The binder covered a surface formed by the N-terminal tail, two loops and a neighboring helix of 2-C-methyl-D-erythritol 4-phosphate cytidylyltransferase (IspD) from Wigglesworthia glossinidia brevipalpis. This patch mixed hydrophobic side chains with several lysines. The binder was an antibody Fv, numbered here sequentially along each chain. All structures and binding outcomes were computed, and none was measured in an assay.

Target sequence: MINHPEIIVIFPAAGIGKRMGYKYPKQYIKIKNKTILEHSISLFIDKIYVKKILIAINKKDYWFNKLSILKNKKINIVIGGKSRTESVISALKFVSKVDWVLVHDAVRPCLHKNDLNKLLKVINISPFGAILAAPIYDTVKKSYGNFISHTIKRNKLWRALTPQLFNLKILINCLKIITSKGEIITDESSALEKCGYKLNLVHGRSDNIKITYPEDLNFANFFINNIKE

Starting design: VH: QVQLVQSGAEVKKPGSSVKVSCKASGYTFSDYAMHWVRQAPGQGLEWIGYIIPIFGIAEYNQKFKDKATITADESTNTAYMELSSLRSEDTAVYYCARQGYTGSEYLFDYWGQGTLVTVSS VL: DIQMTQSPSTLSASVGDRVTITCSASSSISDMHWYQQKPGKAPKLLIYAASSLESGVPARFSGSGSGTEFTLTISSLQPDDFATYYCQQYNSYPYTFGQGTKVEVK

Predicted complex (target, then binder):
């Protein structure tokens, strides 16, 4: 009998990385002899409270099978969908016997242990969940076409990061409701927001970057050196 | 380098209690479960339980659930085990051991030096 | 509970001998390890996952087996190898150790 939390981690990894302008999925680009995907997963592998890691891949993905991480017993593959949300929903079909789920971007290889730990401590104080987030330091502009509409006041605004932590039953129910209504959501946390649940913001590091553009590779290469074992 | 340094030997009377400490260094204390294992004189190793410091929740071998209380202090990177209602058969060396993960297997990769607890009237 | 039974309890050997220690589990396990313990010292991880050597462990140590039967072998015993050896299952609660095998000077 286990009294501590048990967690399943979901990596939506079915995207093709159009903004990087290359022929294969960006999560398979190597930094320091490991793929970006492997770096993004590595922090979770050795945690006793991580029961399973579900990786949602594209149905035409033939790069994953070459990774040595496939041999790890915690790693399980599911076929994702056309969107990030569809990929998460597909993975949730295989989740049972845990109260908590983490969702983490397949292309955030620079997560620090301390940020993960701060996020997980929310389990002790919230029945719903939390996200990592960082303050916005730059002035934020709303646009119409190629013109500035106006400046958005940035105090109390945050960049949403991952991992994001969710109560399993609540996440499943919220995603079902939102999908049945045909509503558009930007991430999994917004499904809980639309259902009226209050999620915690956990202040994370700004160097927990999502690799989106080619120049991010240089930043990721530098930041990975600062991740503690 | 990972180190686990335990508190010194204790001599206790039956019916009293003792609290053994295990101070960790060289790794992120909160990330790894800390286990306790005992070894009575001339005997083998017996698993007591563990704690995951980030959650502050301990798990116990059924044999020890009414004997041992395991806690952790993240601010000092120290795990503790308190033994209550001591009896002579509780005389043993008590080890803390870090739970490691290698080759898809959990294991005890680093151990403290041990703390001898002697219970005598 | 899964019981781990080692054989022999004590083994007398000389430097250069091939030493074999066995460990039997009361039910099938996949998650088992070997530890070495010298007098007055804490146990030290030697072999994990039945057959994989921990970093820094000499190549003369090897492990084999699966299911319920496991073996630790020292191909050529060295003076540093006189110690007590424990098998351990990490497969299910409670985690249990074998009773130990003391390898001593003949």
């Amino acid at each position: 009998m286990i009294n501590h939390p048990e967690i399943i981690v979901i990596f939506p990894a079915a995207g093709i990385g159009k903004r990087m302008g290359y022929k294969y999925p960006k999560q398979y680009i190597k930094i320091k002899n490991k793929t970006i995907l492997e770096h993004s997963i590595s922090l979770f592998i050795d945690k006793i409270y991580v029961k399973k890691i579900l990786i949602a891949i594209n149905k035409k993905d033939y790069w994953f099978n070459k990774l040595s991480i496939l041999k790890n017993k915690k790693i399980n593959i599911v076929i994702g969908g056309k969107s990030r949300t569809e990929s998460v929903i597909s993975a949730l079909k295989f989740v049972s016997k845990v109260d908590w789920v983490l969702v983490h971007d397949a292309v955030r290889p620079c997560l620090h242990k301390n940020d993960l730990n701060k996020l997980l401590k929310v389990i002790n104080i919230s029945p719903f969940g939390a996200i990592l987030a960082a303050p916005i330091y730059d002035t934020v502009k709303k646009s119409y076409g190629n013109f500035i509409s106006h400046t958005i006041k940035r105090n109390k605004l945050w960049r949403a990061l991952t991992p994001q932590l969710f109560n399993l039953k609540i996440l499943i129910n919220c995603l079902k409701i939102i999908t049945s209504k045909g509503e558009i959501i930007t991430d999994e946390s917004s499904a809980l927001e639309k259902c009226g649940y209050k999620l915690n913001l956990v202040h994370g590091r700004s160097d927990n970057i999502k690799i989106t553009y080619p120049e991010d590779l240089n930043f990721a290469n530098f930041f990975i050196n600062n991740i503690k074992e | 380098q990972v180190q686990l340094v335990q508190s010194g030997a204790e001599v206790k009377k039956p019916g009293s209690s003792v609290k053994v400490s295990c101070k960790a260094s060289g790794y992120t204390f909160s990330d790894y479960a800390m286990h306790w294992v005992r070894q009575a004189p001339g005997q083998g190793l017996e698993w007591i339980g563990y704690i995951i410091p980030i959650f502050g929740i301990a798990e116990y071998n059924q044999k020890f659930k009414d004997k041992a209380t395991i806690t952790a202090d993240e601010s000092t990177n120290t795990a503790y085990m308190e033994l209550s209602s001591l009896r002579s058969e509780d005389t043993a060396v008590y080890y803390c051991a870090r739970q490691g993960y290698t080759g898809s297997e959990y294991l005890f990769d680093y151990w403290g030096q041990g703390t001898l607890v002697t219970v005598s009237s | 509970d899964i019981q781990m039974t080692q054989s022999p309890s004590t083994l007398s050997a000389s430097v250069g001998d091939r030493v074999t220690i066995t460990c039997s589990a009361s039910s099938s396990i996949s998650d088992m390890h070997w530890y070495q313990q010298k007098p007055g010292k804490a146990p030290k991880l030697l072999i994990y996952a039945a057959s994989s050597l921990e970093s820094g462990v000499p190549a003369r140590f090897s492990g084999s087996g699966s299911g319920t039967e496991f073996t630790l072998t020292i191909s050529s015993l060295q003076p540093d190898d006189f110690a007590t050896y424990y098998c351990q299952q990490y497969n299910s609660y409670p985690y249990t150790f074998g009773q130990g095998t003391k390898v001593e000077v003949k």

Trial 1 combined heavy-chain A33L and S104T. A33 had rested against target I48, while S104 had hydrogen-bonded to target N72 and touched K73. Predicted binding was greatly reduced, and the starting design remained the running best. No reliable pose emerged. Leucine may have crowded target I48, although the two swaps were not separated.

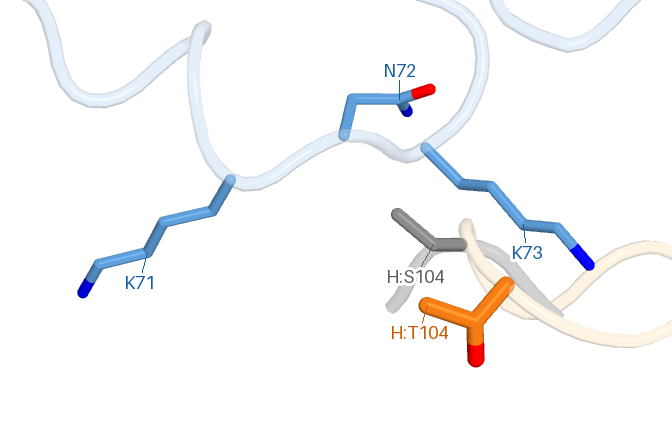
Heavy-chain S104T is shown near target K71, N72 and K73, with the old side chain gray, the new one orange and target residues blue. The close-ups each come from a single predicted structure, whose polar contacts are dashed; the text counts only contacts that most of the models share.

Trial 2 made the single swap heavy-chain Y106M. The tyrosine had lain against target I48 and K74, hydrogen-bonding to K74 and the K47 backbone. The variant came out behind in the prediction and was dropped. Its placement was uncertain, but methionine lacks the ring and hydroxyl that probably secured this contact.

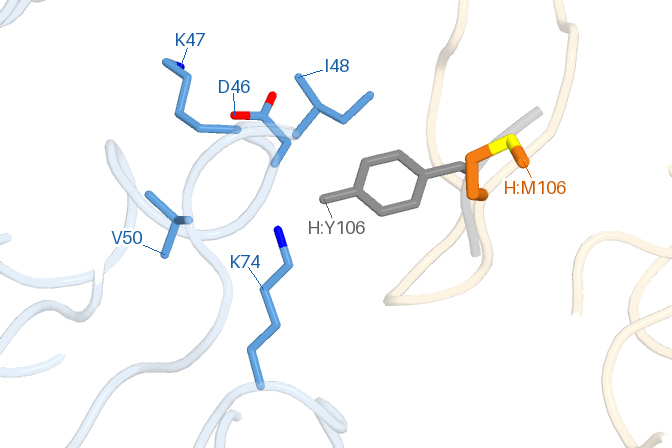
Heavy-chain Y106M is shown with target D46, K47, I48, V50 and K74.

Trial 3 introduced heavy-chain Y27G, I54L and L107A. Only I54 had made steady contact, with target N117, L120 and K121 on the helix. Predicted binding was improved, and this became the running best. L54 kept those partners and added target Y49, although contacts elsewhere lapsed, including a hydrogen bond from heavy-chain D31 to target N117. Leucine, which branches farther from the backbone, may have fitted better between helix and loop, but no swap could be credited alone.

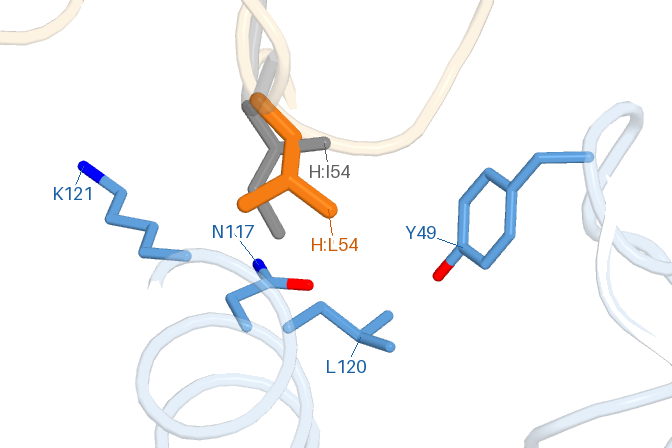
Heavy-chain I54L is shown with target Y49, N117, L120 and K121.

Trial 4 paired heavy-chain Y32K and E59S. Y32 had touched and hydrogen-bonded to target D46, and E59 had lain along target I2, N3 and H4, hydrogen-bonding to N3 and H4. Predicted binding was essentially unchanged, and neither swap was kept. K32 formed a salt bridge with target D46 but sat near the like charge of K47, while S59 hydrogen-bonded to the target backbone at M1 and N3. Gains and losses plausibly cancelled.

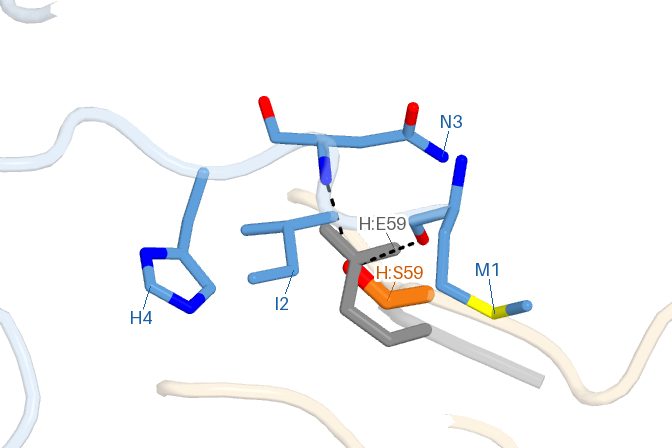
Heavy-chain E59S is shown with target M1, I2, N3 and H4.

Trial 5 tested heavy-chain E59Y alone, replacing the same glutamate along the target's N-terminal tail. The swap was predicted to destabilize the complex severely and was discarded. No dependable pose was found. Since serine had been tolerated alongside Y32K, the bulk of the ring was a likelier cause than the lost charge.

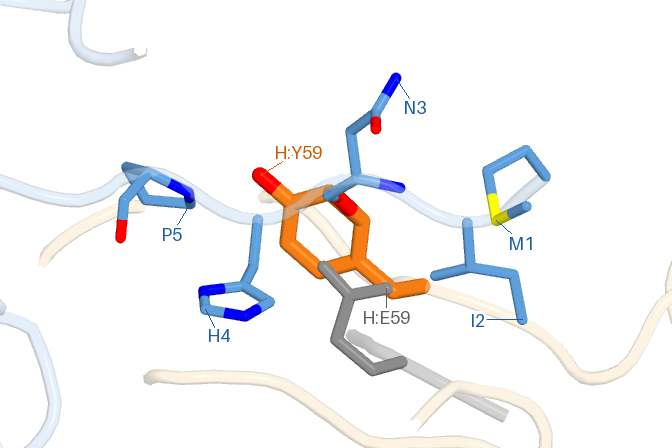
Heavy-chain E59Y is shown with target residues M1 through P5.

Trial 6 combined heavy-chain Q99R and A107L with light-chain Y90H. Q99 had only grazed target I48, and the others had no steady contact. Predicted binding was reduced, so the running best stood. R99 pressed against target I48, while heavy-chain Y32, I52 and E59 lost packing against target D46, Y49 and H4, respectively. A long, charged side chain beside hydrophobic I48 may have disturbed the surrounding fit.

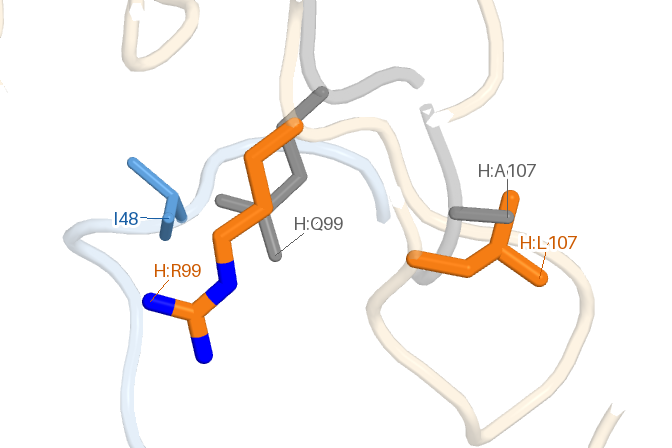
Heavy-chain Q99R and A107L are shown with target I48.

Trial 7 paired heavy-chain A107Y with light-chain Y90H, at positions that had not engaged the target. The design came out ahead in the prediction and became the running best. Neither new residue made steady contact, but heavy-chain Y50 and Q99 now met target I48. Heavy-chain Y101 settled against target N72, which lost its hydrogen bond to heavy-chain S104. The benefit was presumably indirect, perhaps through loop shape.

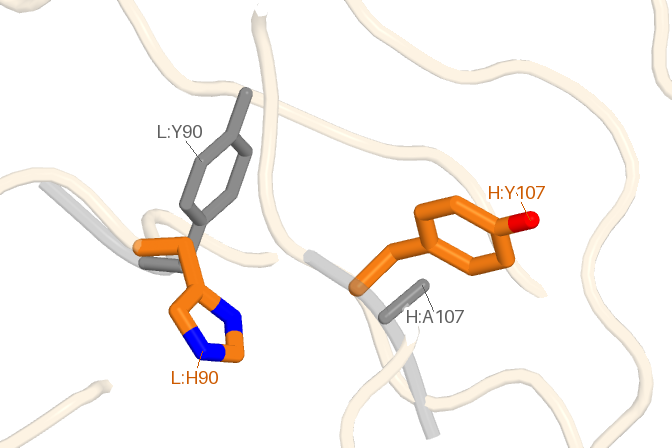
Heavy-chain A107Y and light-chain Y90H are shown, with no target residue near enough to draw.

Trial 8 made heavy-chain I52S and S104D. I52 had nestled among target H4, I48 and Y49, and S104 had touched target K73. Predicted binding was sharply reduced, and both swaps were rejected. The complex could not be modelled with confidence. Loss of central hydrophobic packing at position 52 was a plausible cause, though the aspartate may have contributed.

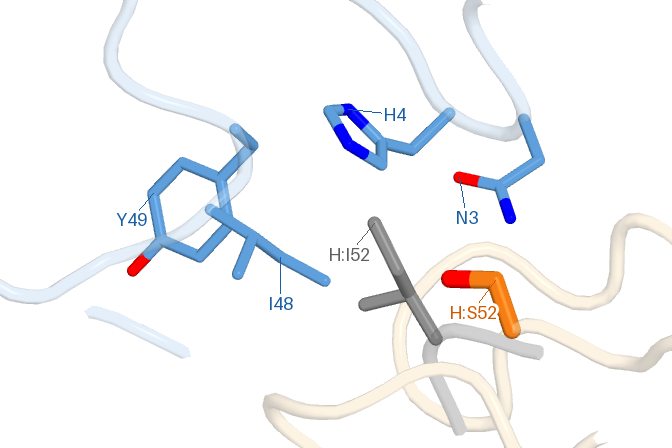
Heavy-chain I52S is shown with target N3, H4, I48 and Y49.

Trial 9 introduced heavy-chain S104T and Y107L. S104 had leaned on target K73, whereas Y107 had no steady partner. Predicted binding was slightly improved, and both swaps were carried forward. T104 still touched target K73 and L107 stayed off the target, so contacts did not explain the gain. By tolerating heavy-chain T104 and L107 and light-chain H90, this design pointed to heavy-chain A33L and Q99R as the likelier liabilities in trials 1 and 6.

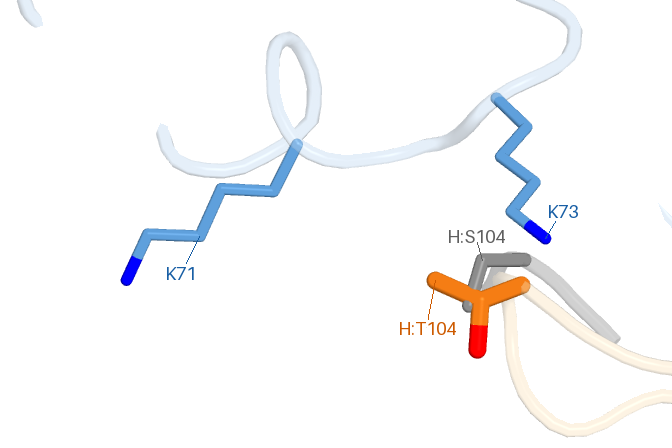
Heavy-chain S104T is shown with target K71 and K73.

Trial 10 combined heavy-chain G100S, T102R and T104S. Of the old residues, only T104 had consistently touched the target, at K73. The set was predicted to stabilize the complex and became the running best. The restored S104 kept that contact and added a hydrogen bond to the K73 backbone. S100 and R102 made no lasting contact but may have shaped the loop to permit this bond, which serine had not formed earlier.

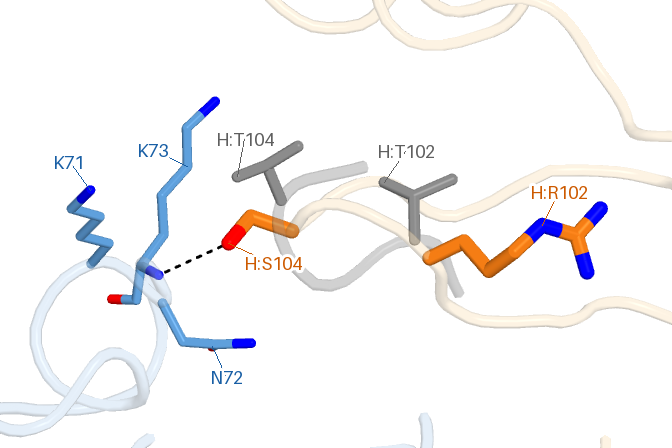
Heavy-chain T104S and T102R are shown with target K71, N72 and K73.

Trial 11 paired heavy-chain E105T with light-chain S30D. E105 had formed a salt bridge with target K73, which S30 had only brushed. Predicted binding was about the same, and the running best was retained. T105 lost contact while D30 took up a salt bridge to K73, so one carboxylate may have stood in for the other, or the bridge may have mattered little.

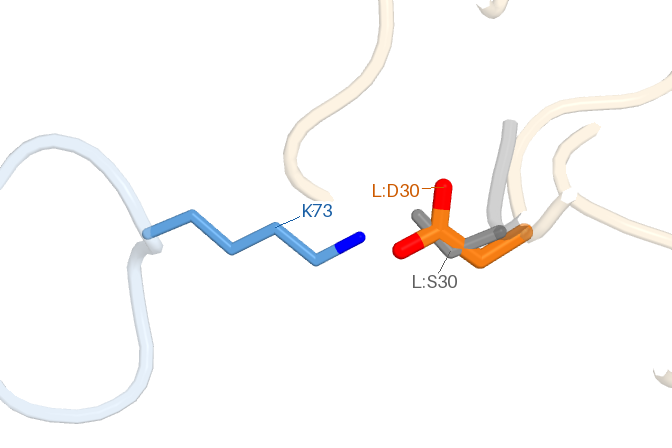
Light-chain S30D is shown with target K73.

Trial 12 tested heavy-chain D31Y. The aspartate had lain against target K47 and formed a salt bridge with it. The variant came out far behind in the prediction and was set aside. It gave no trustworthy pose. A bulky, neutral ring probably suited this lysine poorly compared with a compact negative charge.

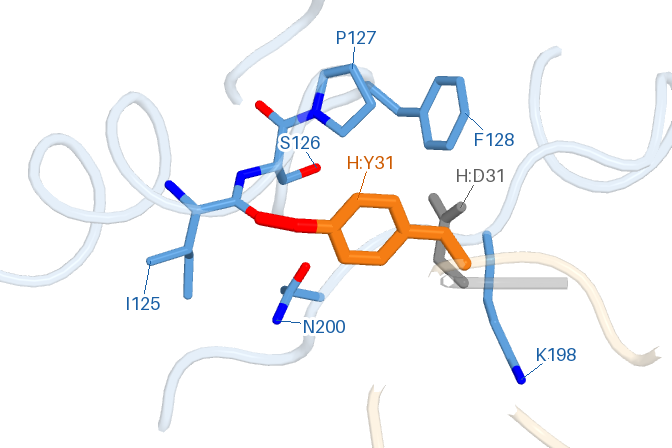
Heavy-chain D31Y is shown with the old binder laid onto the new pose, near target I125, S126, P127, F128, K198 and N200.

Trial 13 made heavy-chain T28E, L54V and I57S. T28 had touched target K113, L54 had spanned target Y49 and the helix, and I57 had covered target N3 and H4. Predicted binding was reduced, and the swaps were dropped. E28 added a salt bridge to target K113, but V54 lost target Y49 and L120, and S57 scarcely reached H4. Heavy-chain A33 and Y50 also lost target I48. Thinner hydrophobic packing apparently outweighed the new charge pair.

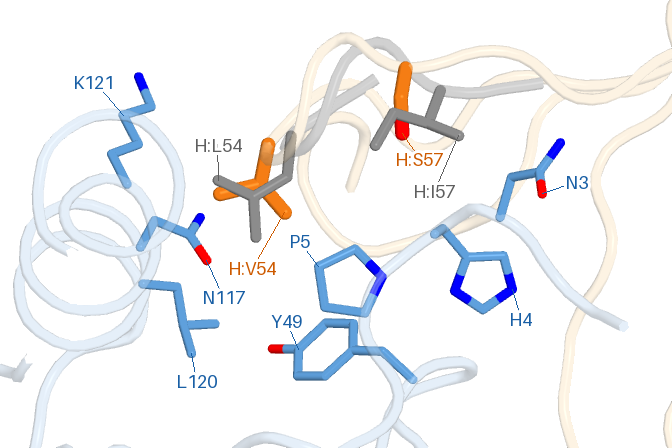
Heavy-chain L54V and I57S are shown with target N3, H4, P5, Y49, N117, L120 and K121.

Trial 14 combined heavy-chain S30T and E105T with light-chain A49S. S30 had skimmed target N117, E105 had paired with target K73, and A49 had no steady contact. The design came out roughly level in the prediction and was not adopted. T30 remained marginal, T105 and S49 held no contact, and some packing on target I48, Y49 and L120 lapsed. The K73 salt bridge went unreplaced this time, suggesting that it was dispensable.

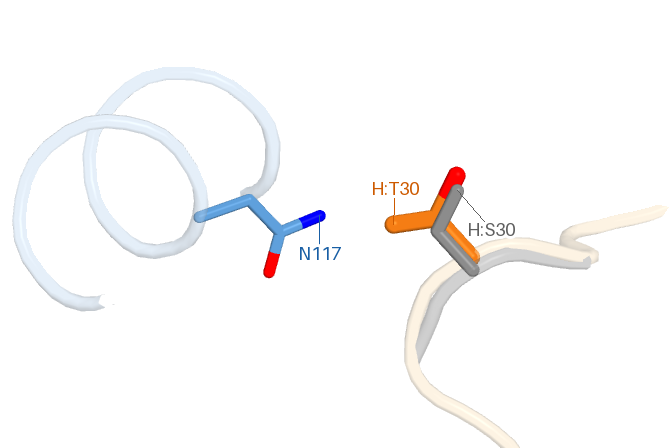
Heavy-chain S30T is shown with target N117.

The best design overall came from trial 10. It differed from the start by heavy-chain Y27G, I54L, G100S and T102R and light-chain Y90H. Its predicted binding was greatly improved over the start, and its interface was modelled with confidence.

Final design: VH: QVQLVQSGAEVKKPGSSVKVSCKASGGTFSDYAMHWVRQAPGQGLEWIGYIIPLFGIAEYNQKFKDKATITADESTNTAYMELSSLRSEDTAVYYCARQSYRGSEYLFDYWGQGTLVTVSS VL: DIQMTQSPSTLSASVGDRVTITCSASSSISDMHWYQQKPGKAPKLLIYAASSLESGVPARFSGSGSGTEFTLTISSLQPDDFATYYCQQHNSYPYTFGQGTKVEVK

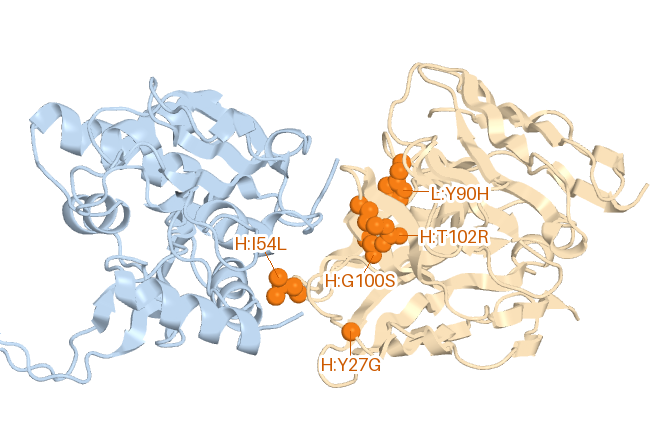
The whole final complex is shown with the target pale blue, the binder pale orange and side chains that differ from the start as orange spheres.

Overall, the predictions favored a heavy-chain interface with a closely fitted hydrophobic center. Small A33, together with Y50, I52, neutral Q99 and Y106, surrounded target I48, while L54 and F55 covered target Y49 and L120, and I57 lay on the tail. Around this center, the favored heavy-chain residues were acidic D31 opposite target K47, Y106 with its hydrogen bond to target K74, glutamate or possibly serine at 59 for the tail's backbone, and serine or threonine at 104 beside target K73. Swaps outside direct contact accompanied every predicted gain, whereas the salt bridge to target K73 appeared optional. The predictions disfavored tyrosine at heavy-chain 31 or 59 and methionine at 106. On the weaker evidence of combined swaps, they also argued against enlarging heavy-chain A33, placing arginine at 99, or shrinking the hydrophobic side chains at 52, 54 and 57.